Side-chain substitutions in a minibinder against a putative viral formyl transferase

The starting design was a 68-residue helical minibinder with no confidently predicted position on its target, the C-terminal-like region of a putative formyl transferase from unclassified viruses. All structures and binding outcomes described here were computed, not measured.

Target sequence: MDNQLIELLKDNSPENFENIANELLNNYDLSIEQQLYKICEVEFYLKCNEHPDPYVHCDADQLTVGKWYFHKRGGTYKGGTFKCLDCTFAENAHGGILIRSVVTPTGVLIEGPCNTVNEILKVCNYASIRDFVAAEGIDIIGNKLTLVPALPRRDDVFSSKRVGLNPATDINYADSPYRYITNLKIKKERKNIIAGLIKNHGFSEIDAKKLIYNK

Starting binder sequence: SEREIYSIAQALIRELAERIYRAMEEGNSEEAEKMREFLQKFQRDLVKGRGEDLWSAAVELARFLAEN

The predicted pose of the binder on its target:
């Protein structure tokens, strides 16, 4: 019998990204060493025949749905400022949901995927991703790092283009609105957040700028 | 199994959440807060529990829902 979250994560349709994002941002908490964090920024990466997104890692570990995938290069976990964590999704495809930002149990924004991984390692008391994975495994359920059902928050979920993608590779995928946020204190590429509010959520330019810069 | 118990717990949390939001919509904020506090306790039990403890937490939530 599969977990309801795992069943949702099997969906390989891009039309369902917003639904998955709403679940992760509003209906789950990220438990890190039994401390309840809120995921507030995610990005979707899906590559299959019908969705040939060139920005997808295509690591073999992305083929198993409902796992943690810490980003690798040449079979080795990325270090330094390049540390990133996906929740894998999409059956029969390379799918990763990058966790970019979280909010601590006391309401402090941890912005950025490397900072998020560093928080996980610090709170769980591991020196490296390798040590964490060796000791704790990569299951997203029943792990020291686990997604747990929460009281639905009903927060608005806003979309924008993903961070840092070189449009020369593929402008259509670089511009796709696969970044989802519920915390407007996020500073990274705010002009793209403003553009997303206008294009995807019906804001005027004036109202979008007021929302972002006045709070 | 733990996956099975966790899936049952998820469904029960969603039912409790629906009751919380209904109570809030009806102006029963005191009742909503009691259920919210129970949910918070349940989440802590869920993340701390393994095997038998996890099942006990799910049973406690199910009993709470049946009584309310």
């Amino acid at each position: 019998m599969d977990n309801q979250l795992i069943e949702l994560l099997k969906d390989n349709s891009p039309e369902n990204f917003e639904n998955i994002a709403n679940e992760l941002l509003n209906n789950y908490d990220l438990s890190i060493e039994q401390q309840l964090y809120k995921i507030c920024e995610v990005e979707f990466y899906l590559k299959c025949n019908e969705h040939p997104d060139p920005y997808v890692h295509c690591d073999a570990d992305q083929l198993t749905v409902g796992k943690w995938y810490f980003h690798k290069r040449g079979g080795t976990y990325k270090g330094g400022t390049f540390k990133c964590l996906d929740c894998t999704f999409a059956e029969n495809a390379h799918g990763g949901i990058l966790i970019r930002s979280v909010v601590t149990p006391t309401g402090v924004l941890i912005e950025g995927p490397c900072n998020t991984v560093n928080e996980i390692l610090k709170v769980c008391n591991y020196a490296s991703i390798r040590d964490f994975v060796a000791a704790e495994g990569i299951d997203i359920i029943g792990n020291k790092l686990t997604l747990v059902p929460a009281l639905p928050r009903r927060d608005d979920v806003f979309s924008s283009k993903r961070v840092g993608l070189n449009p020369a590779t593929d402008i259509n995928y670089a511009d796709s609105p696969y970044r989802y946020i519920t915390n407007l204190k996020i500073k990274k590429e705010r002009k793209n957040i403003i553009a997303g509010l206008i294009k995807n959520h019906g804001f005027s330019e004036i109202d979008a700028k007021k929302l972002i810069y006045n709070k | 199994s733990e996956r099975e118990i966790y899936s049952i717990a998820q469904a029960l949390i969603r039912e409790l959440a629906e009751r919380i939001y209904r109570a809030m919509e009806e102006g029963n904020s005191e009742e909503a807060e009691k259920m919210r506090e129970f949910l918070q306790k349940f989440q802590r039990d869920l993340v701390k529990g393994r095997g038998e403890d996890l099942w006990s937490a799910a049973v406690e939530l199910a009993r709470f829902l049946a009584e309310n």

Each candidate was made from, and compared with, the best binder so far, called the working design.

The first candidate had isoleucine in place of Tyr6 and alanine in place of Ser7, both in the binder's first helix, where no contacts could be assigned. With these included, it was predicted to underperform the starting design. Its position remained uncertain, leaving no structural explanation.

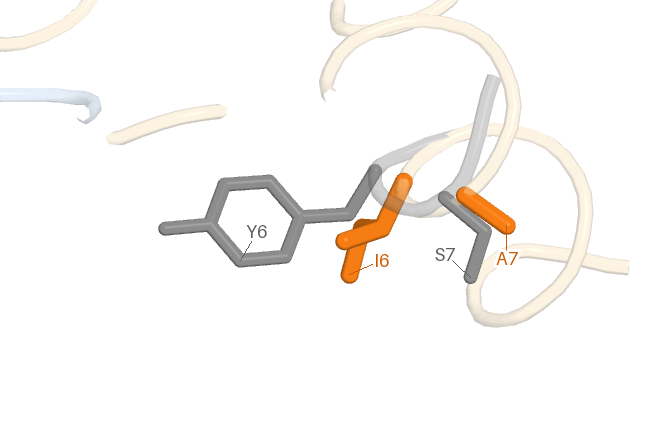
Isoleucine for Tyr6 and alanine for Ser7, with old side chains gray, new ones orange, and no target residues (blue in other close-ups) near enough to draw. These views use one predicted model apiece and draw its polar contacts as dashes; some don't hold up in repeat predictions, and the text doesn't count them.

The next candidate had leucine in place of Ile13 in the first helix and phenylalanine in place of Leu39 in the second, neither original having a reliable contact. It was predicted to be a far tighter binder and became the working design. It now docked confidently, with Leu13 against the target's Pro149 and Phe39 against its Ala150 and Leu151. Covering this nonpolar loop probably anchored both helices, although neither substitution was tested alone.

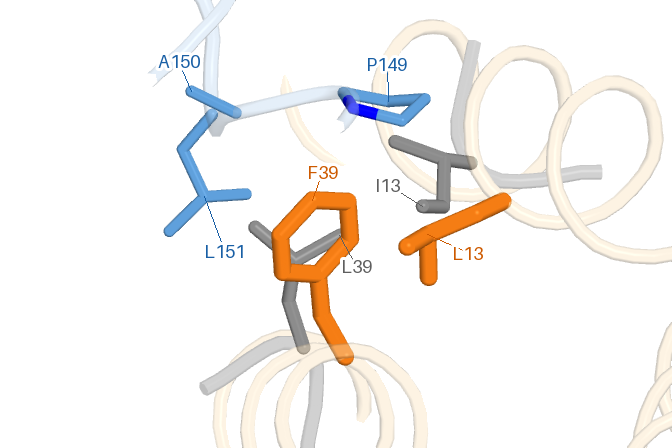
Leucine for Ile13 and phenylalanine for Leu39, with target Pro149, Ala150 and Leu151.

Methionine in place of Ala17 and tryptophan in place of Leu46 altered residues that rested on the target's Pro152 and Val148, respectively. Against the working design, the pair sharply lowered predicted affinity. The binder could no longer be placed reliably, perhaps because one or both larger side chains did not fit.

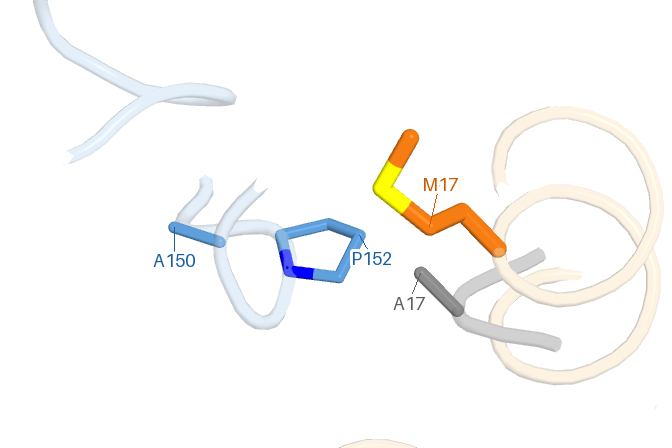
Methionine for Ala17, with target Ala150 and Pro152.

Another candidate had threonine in place of both Arg3, which formed a salt bridge with the target's Asp139, and Leu46, which lay against its Val148. This variant was expected to bind much worse. Thr3 only grazed target Ile141, while Thr46 still met Val148. Losing the charge pair and offering valine a smaller, more polar partner could both have contributed.

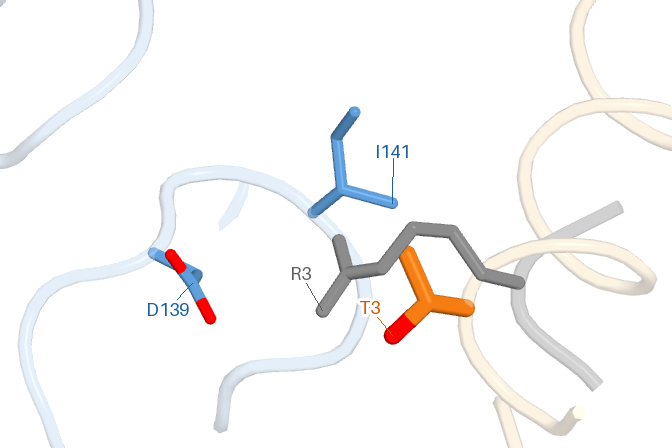
Threonine for Arg3, with target Asp139 and Ile141.

Tryptophan in place of Leu13 was combined with tyrosine in place of Arg14. Both originals touched the target's Pro149, and Arg14 also formed a salt bridge with its Glu23 and a hydrogen bond with its Tyr28. So substituted, the binder was predicted to fall far short of the working design. No dependable docking emerged. The rings may have crowded the proline, and tyrosine could not supply arginine's positive charge.

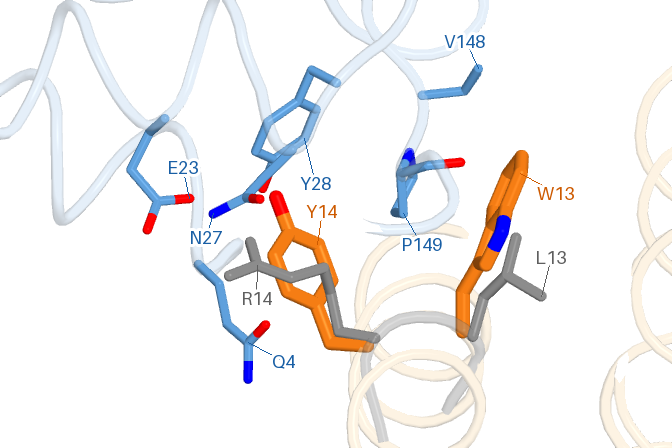
Tyrosine for Arg14 and tryptophan for Leu13, overlaid on the working design's pose, with target Glu23, Tyr28 and Pro149.

Valine in place of Ile8, which brushed the target's Met1, came with tyrosine in place of Val47, which sat against its Ser31, Gln34 and Val148. The result was modelled as a much looser binder. Val8 still skimmed Met1, while Tyr47 kept Val148 and made a backbone hydrogen bond with Gln34, but lost Ser31. Contacts shifted elsewhere too, suggesting that the bulky ring had nudged the binder out of position.

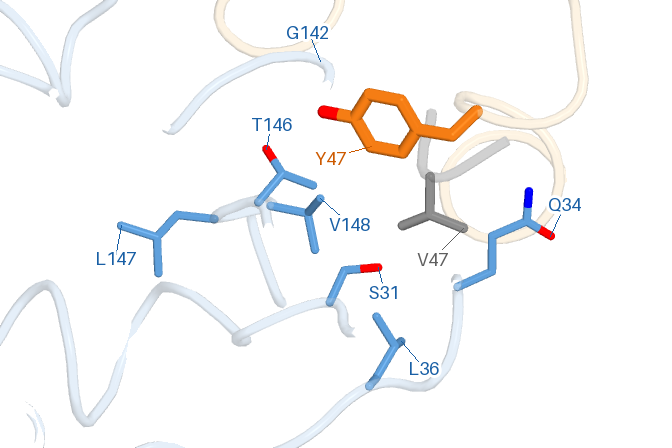
Tyrosine for Val47, with target Ser31, Gln34, Leu36 and Val148.

Leucine in place of Tyr21 and lysine in place of Phe39 changed the residues facing the target's Arg154 and its Ala150 and Leu151, respectively. Computed affinity dropped far below the baseline, and the binder's location became uncertain. Putting a charge against the nonpolar loop was a plausible cause, though the change at position 21 could not be excluded.

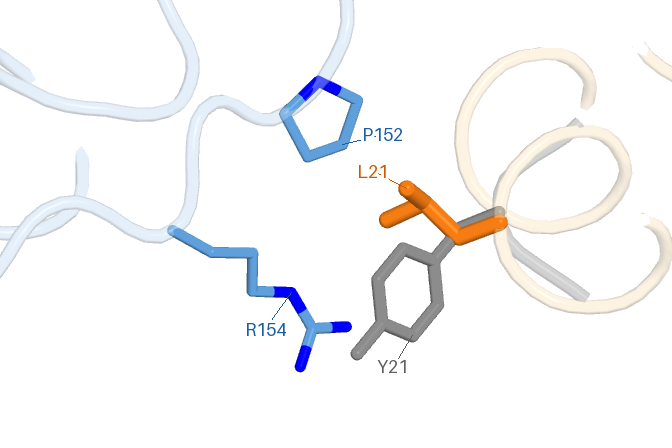
Leucine for Tyr21, overlaid on the working design's pose, with target Pro152 and Arg154.

The following candidate had lysine in place of both Arg14, the partner of target Glu23, Tyr28 and Pro149, and Tyr21, the neighbor of target Arg154. It was predicted to bind about equally well and was not adopted. Lys14 preserved the salt bridge and lay along the target's Gln4, Tyr28 and Pro149, while Lys21 met its Pro152. Either long, positive side chain apparently sufficed at position 14.

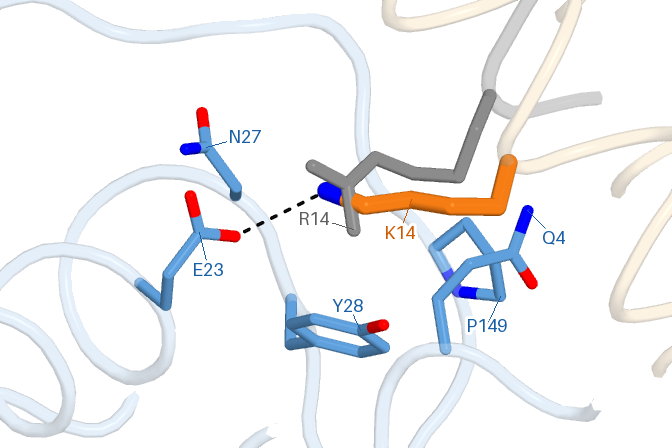
Lysine for Arg14, with target Gln4, Glu23, Tyr28 and Pro149.

Arginine in place of Tyr21, again beside target Arg154, was paired with tyrosine in place of Lys48, which scarcely reached target Gln34. With both present, the binder was expected to trail the working design badly. Arg21 leaned on target Pro152 and Tyr48 on Gln34. Because lysine had been tolerated at position 21, the ring at 48 was the likelier problem, although the contacts did not show why.

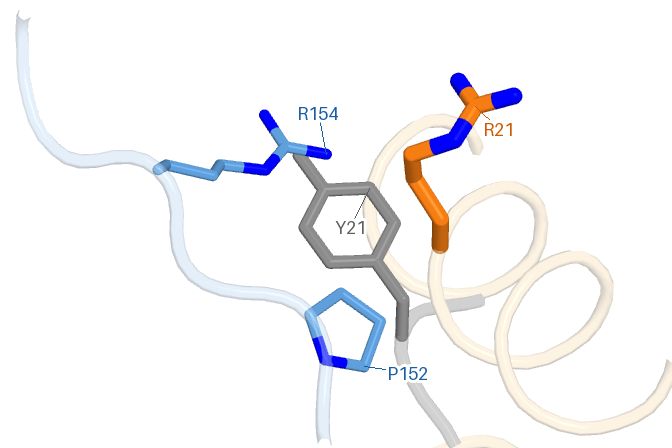
Arginine for Tyr21, with target Pro152 and Arg154.

Methionine in place of Tyr6, which covered the target's Ile141 and Gly142, accompanied leucine in place of Phe39, which covered its Ala150 and Leu151. This was a much weaker binder in the prediction. Met6 retained only Ile141, and Leu39 only Leu151. The return to the starting leucine may have left too little of the loop covered, but methionine's share was unresolved.

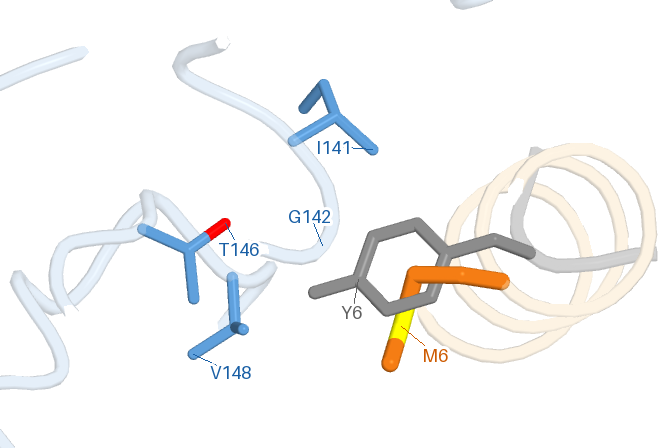
Methionine for Tyr6, with target Ile141 and Gly142.

Histidine in place of Ile20 and lysine in place of Arg36 both concerned the target's Leu151, which Ile20 touched lightly and Arg36 more fully. Predicted affinity stayed near baseline, and the working design was kept. Both new residues rested on Leu151, suggesting that a ring face or lysine's hydrocarbon stem could serve at this edge.

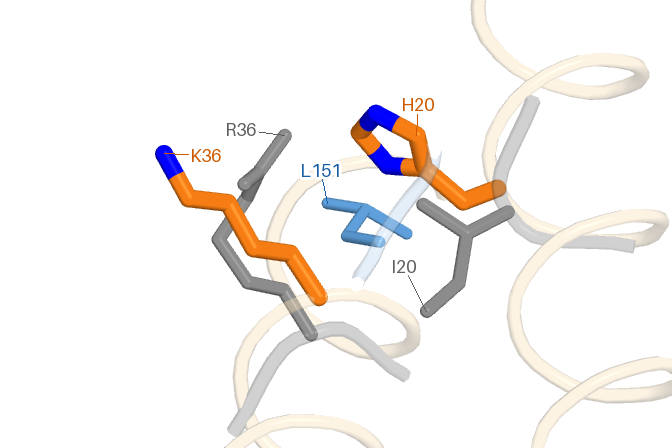
Histidine for Ile20 and lysine for Arg36, with target Leu151.

Next came phenylalanine in place of Gln43 and tyrosine in place of Lys48. Gln43 had hydrogen-bonded to the target's Asp29 and Pro149 backbone and touched its Leu36, while Lys48 had grazed its Gln34. The variant was computed to bind far worse and had no reliable placement. Phenylalanine's ring could make neither hydrogen bond, but Tyr48 had already appeared in a poorly ranked candidate, so either could have been responsible.

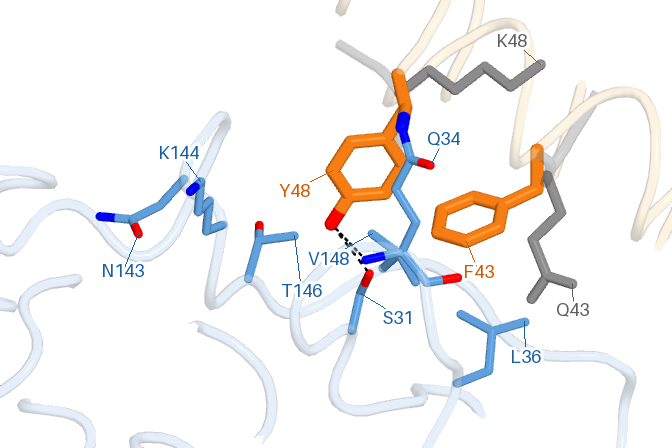
Phenylalanine for Gln43 and tyrosine for Lys48, with target Gln34, Leu36 and Val148.

Leucine in place of Ile20, at the fringe of target Leu151, was tried with phenylalanine in place of Tyr21, against target Arg154. Carrying these, the binder was predicted to track the working design closely and did not replace it. Leu20 settled on Leu151, and Phe21 spanned the target's Pro152 and Arg154. The tyrosine hydroxyl thus seemed dispensable.

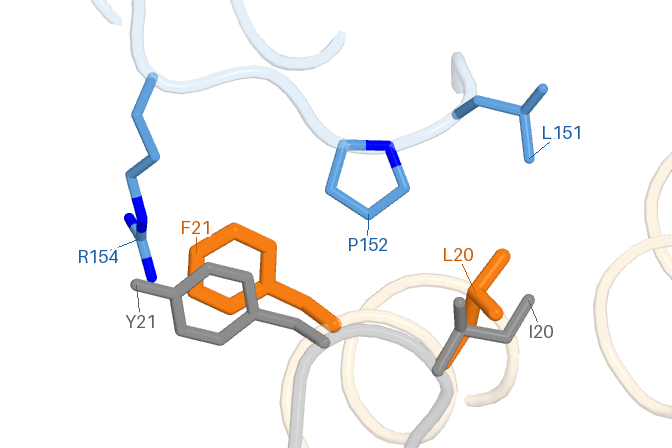
Leucine for Ile20 and phenylalanine for Tyr21, with target Leu151, Pro152 and Arg154.

Arginine in place of Gln43, the hydrogen-bonding partner of target Asp29 and Pro149, was combined with alanine in place of Lys48, marginally in contact with target Gln34. The outcome was a tighter predicted binder, which became the working design. Arg43 formed a salt bridge with Asp29 and kept the bond to the Pro149 backbone, while Ala48 remained peripheral. The new charge pair was the likeliest reason, although it was not isolated from the alanine substitution.

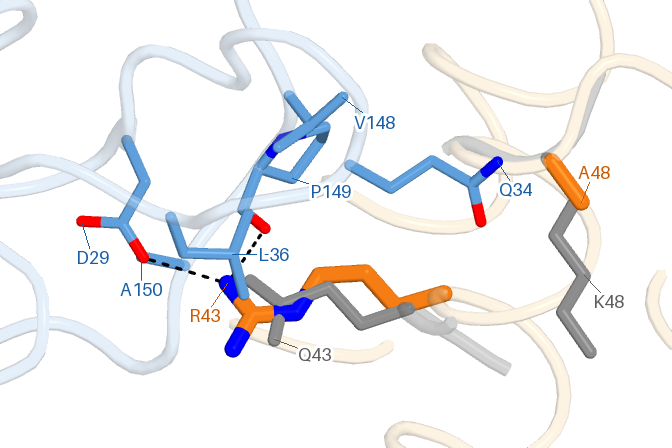
Arginine for Gln43 and alanine for Lys48, with target Asp29, Gln34 and Pro149.

Lysine in place of Tyr6, which by then rested only on target Gly142, came with aspartate in place of Glu15, which just reached target Gln4. Modelled affinity held at the new baseline, and neither substitution was carried forward. Lys6 kept the glycine contact and Asp15 hydrogen-bonded to Gln4, so neither an aromatic ring at 6 nor the added bond appeared decisive.

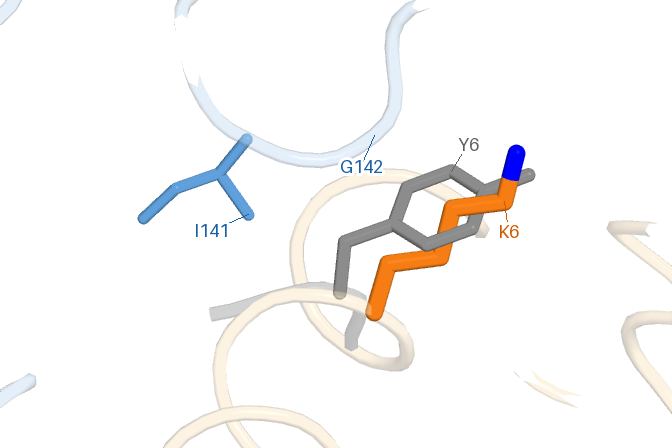
Lysine for Tyr6, with target Ile141 and Gly142.

The best design overall carried Leu13, Phe39, Arg43 and Ala48. It had a confidently modelled interface and was predicted to bind far better than the start.

Final binder sequence: SEREIYSIAQALLRELAERIYRAMEEGNSEEAEKMREFFQKFRRDLVAGRGEDLWSAAVELARFLAEN

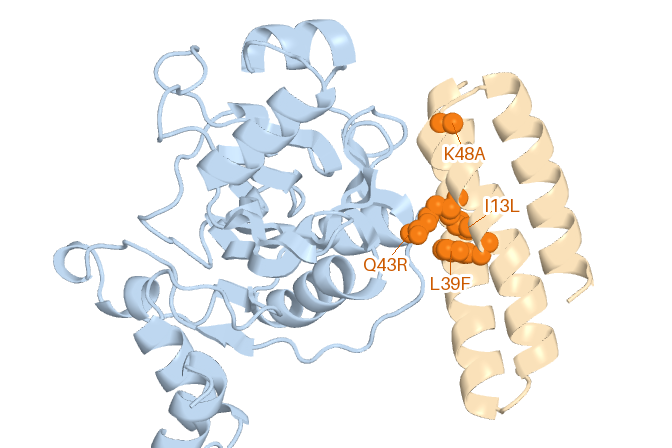
The final complex, with the target pale blue, the binder pale orange and side chains differing from the start as orange spheres.

The predictions favored nonpolar cover for the target's stretch from Val148 to Pro152. On the binder, that meant leucine at 13 against Pro149, phenylalanine at 39 against Ala150 and Leu151, leucine at 46 and valine at 47 against Val148, and a small alanine at 17. Around this core, they favored positive side chains facing the target's acids: arginine at 3 for Asp139, arginine or lysine at 14 for Glu23, and arginine at 43 for Asp29. Binder positions 6, 15, 20, 21 and 36 accepted some alternatives without predicted gain.

Because substitutions came in pairs, the features to avoid were inferred. The predictions disfavored candidates with added bulk at binder positions 13, 17, 46 or 47, tyrosine at 48, leucine or lysine at 39, threonine at 46, or replacements at 3, 14 and 43 that left the target's acids without a partner.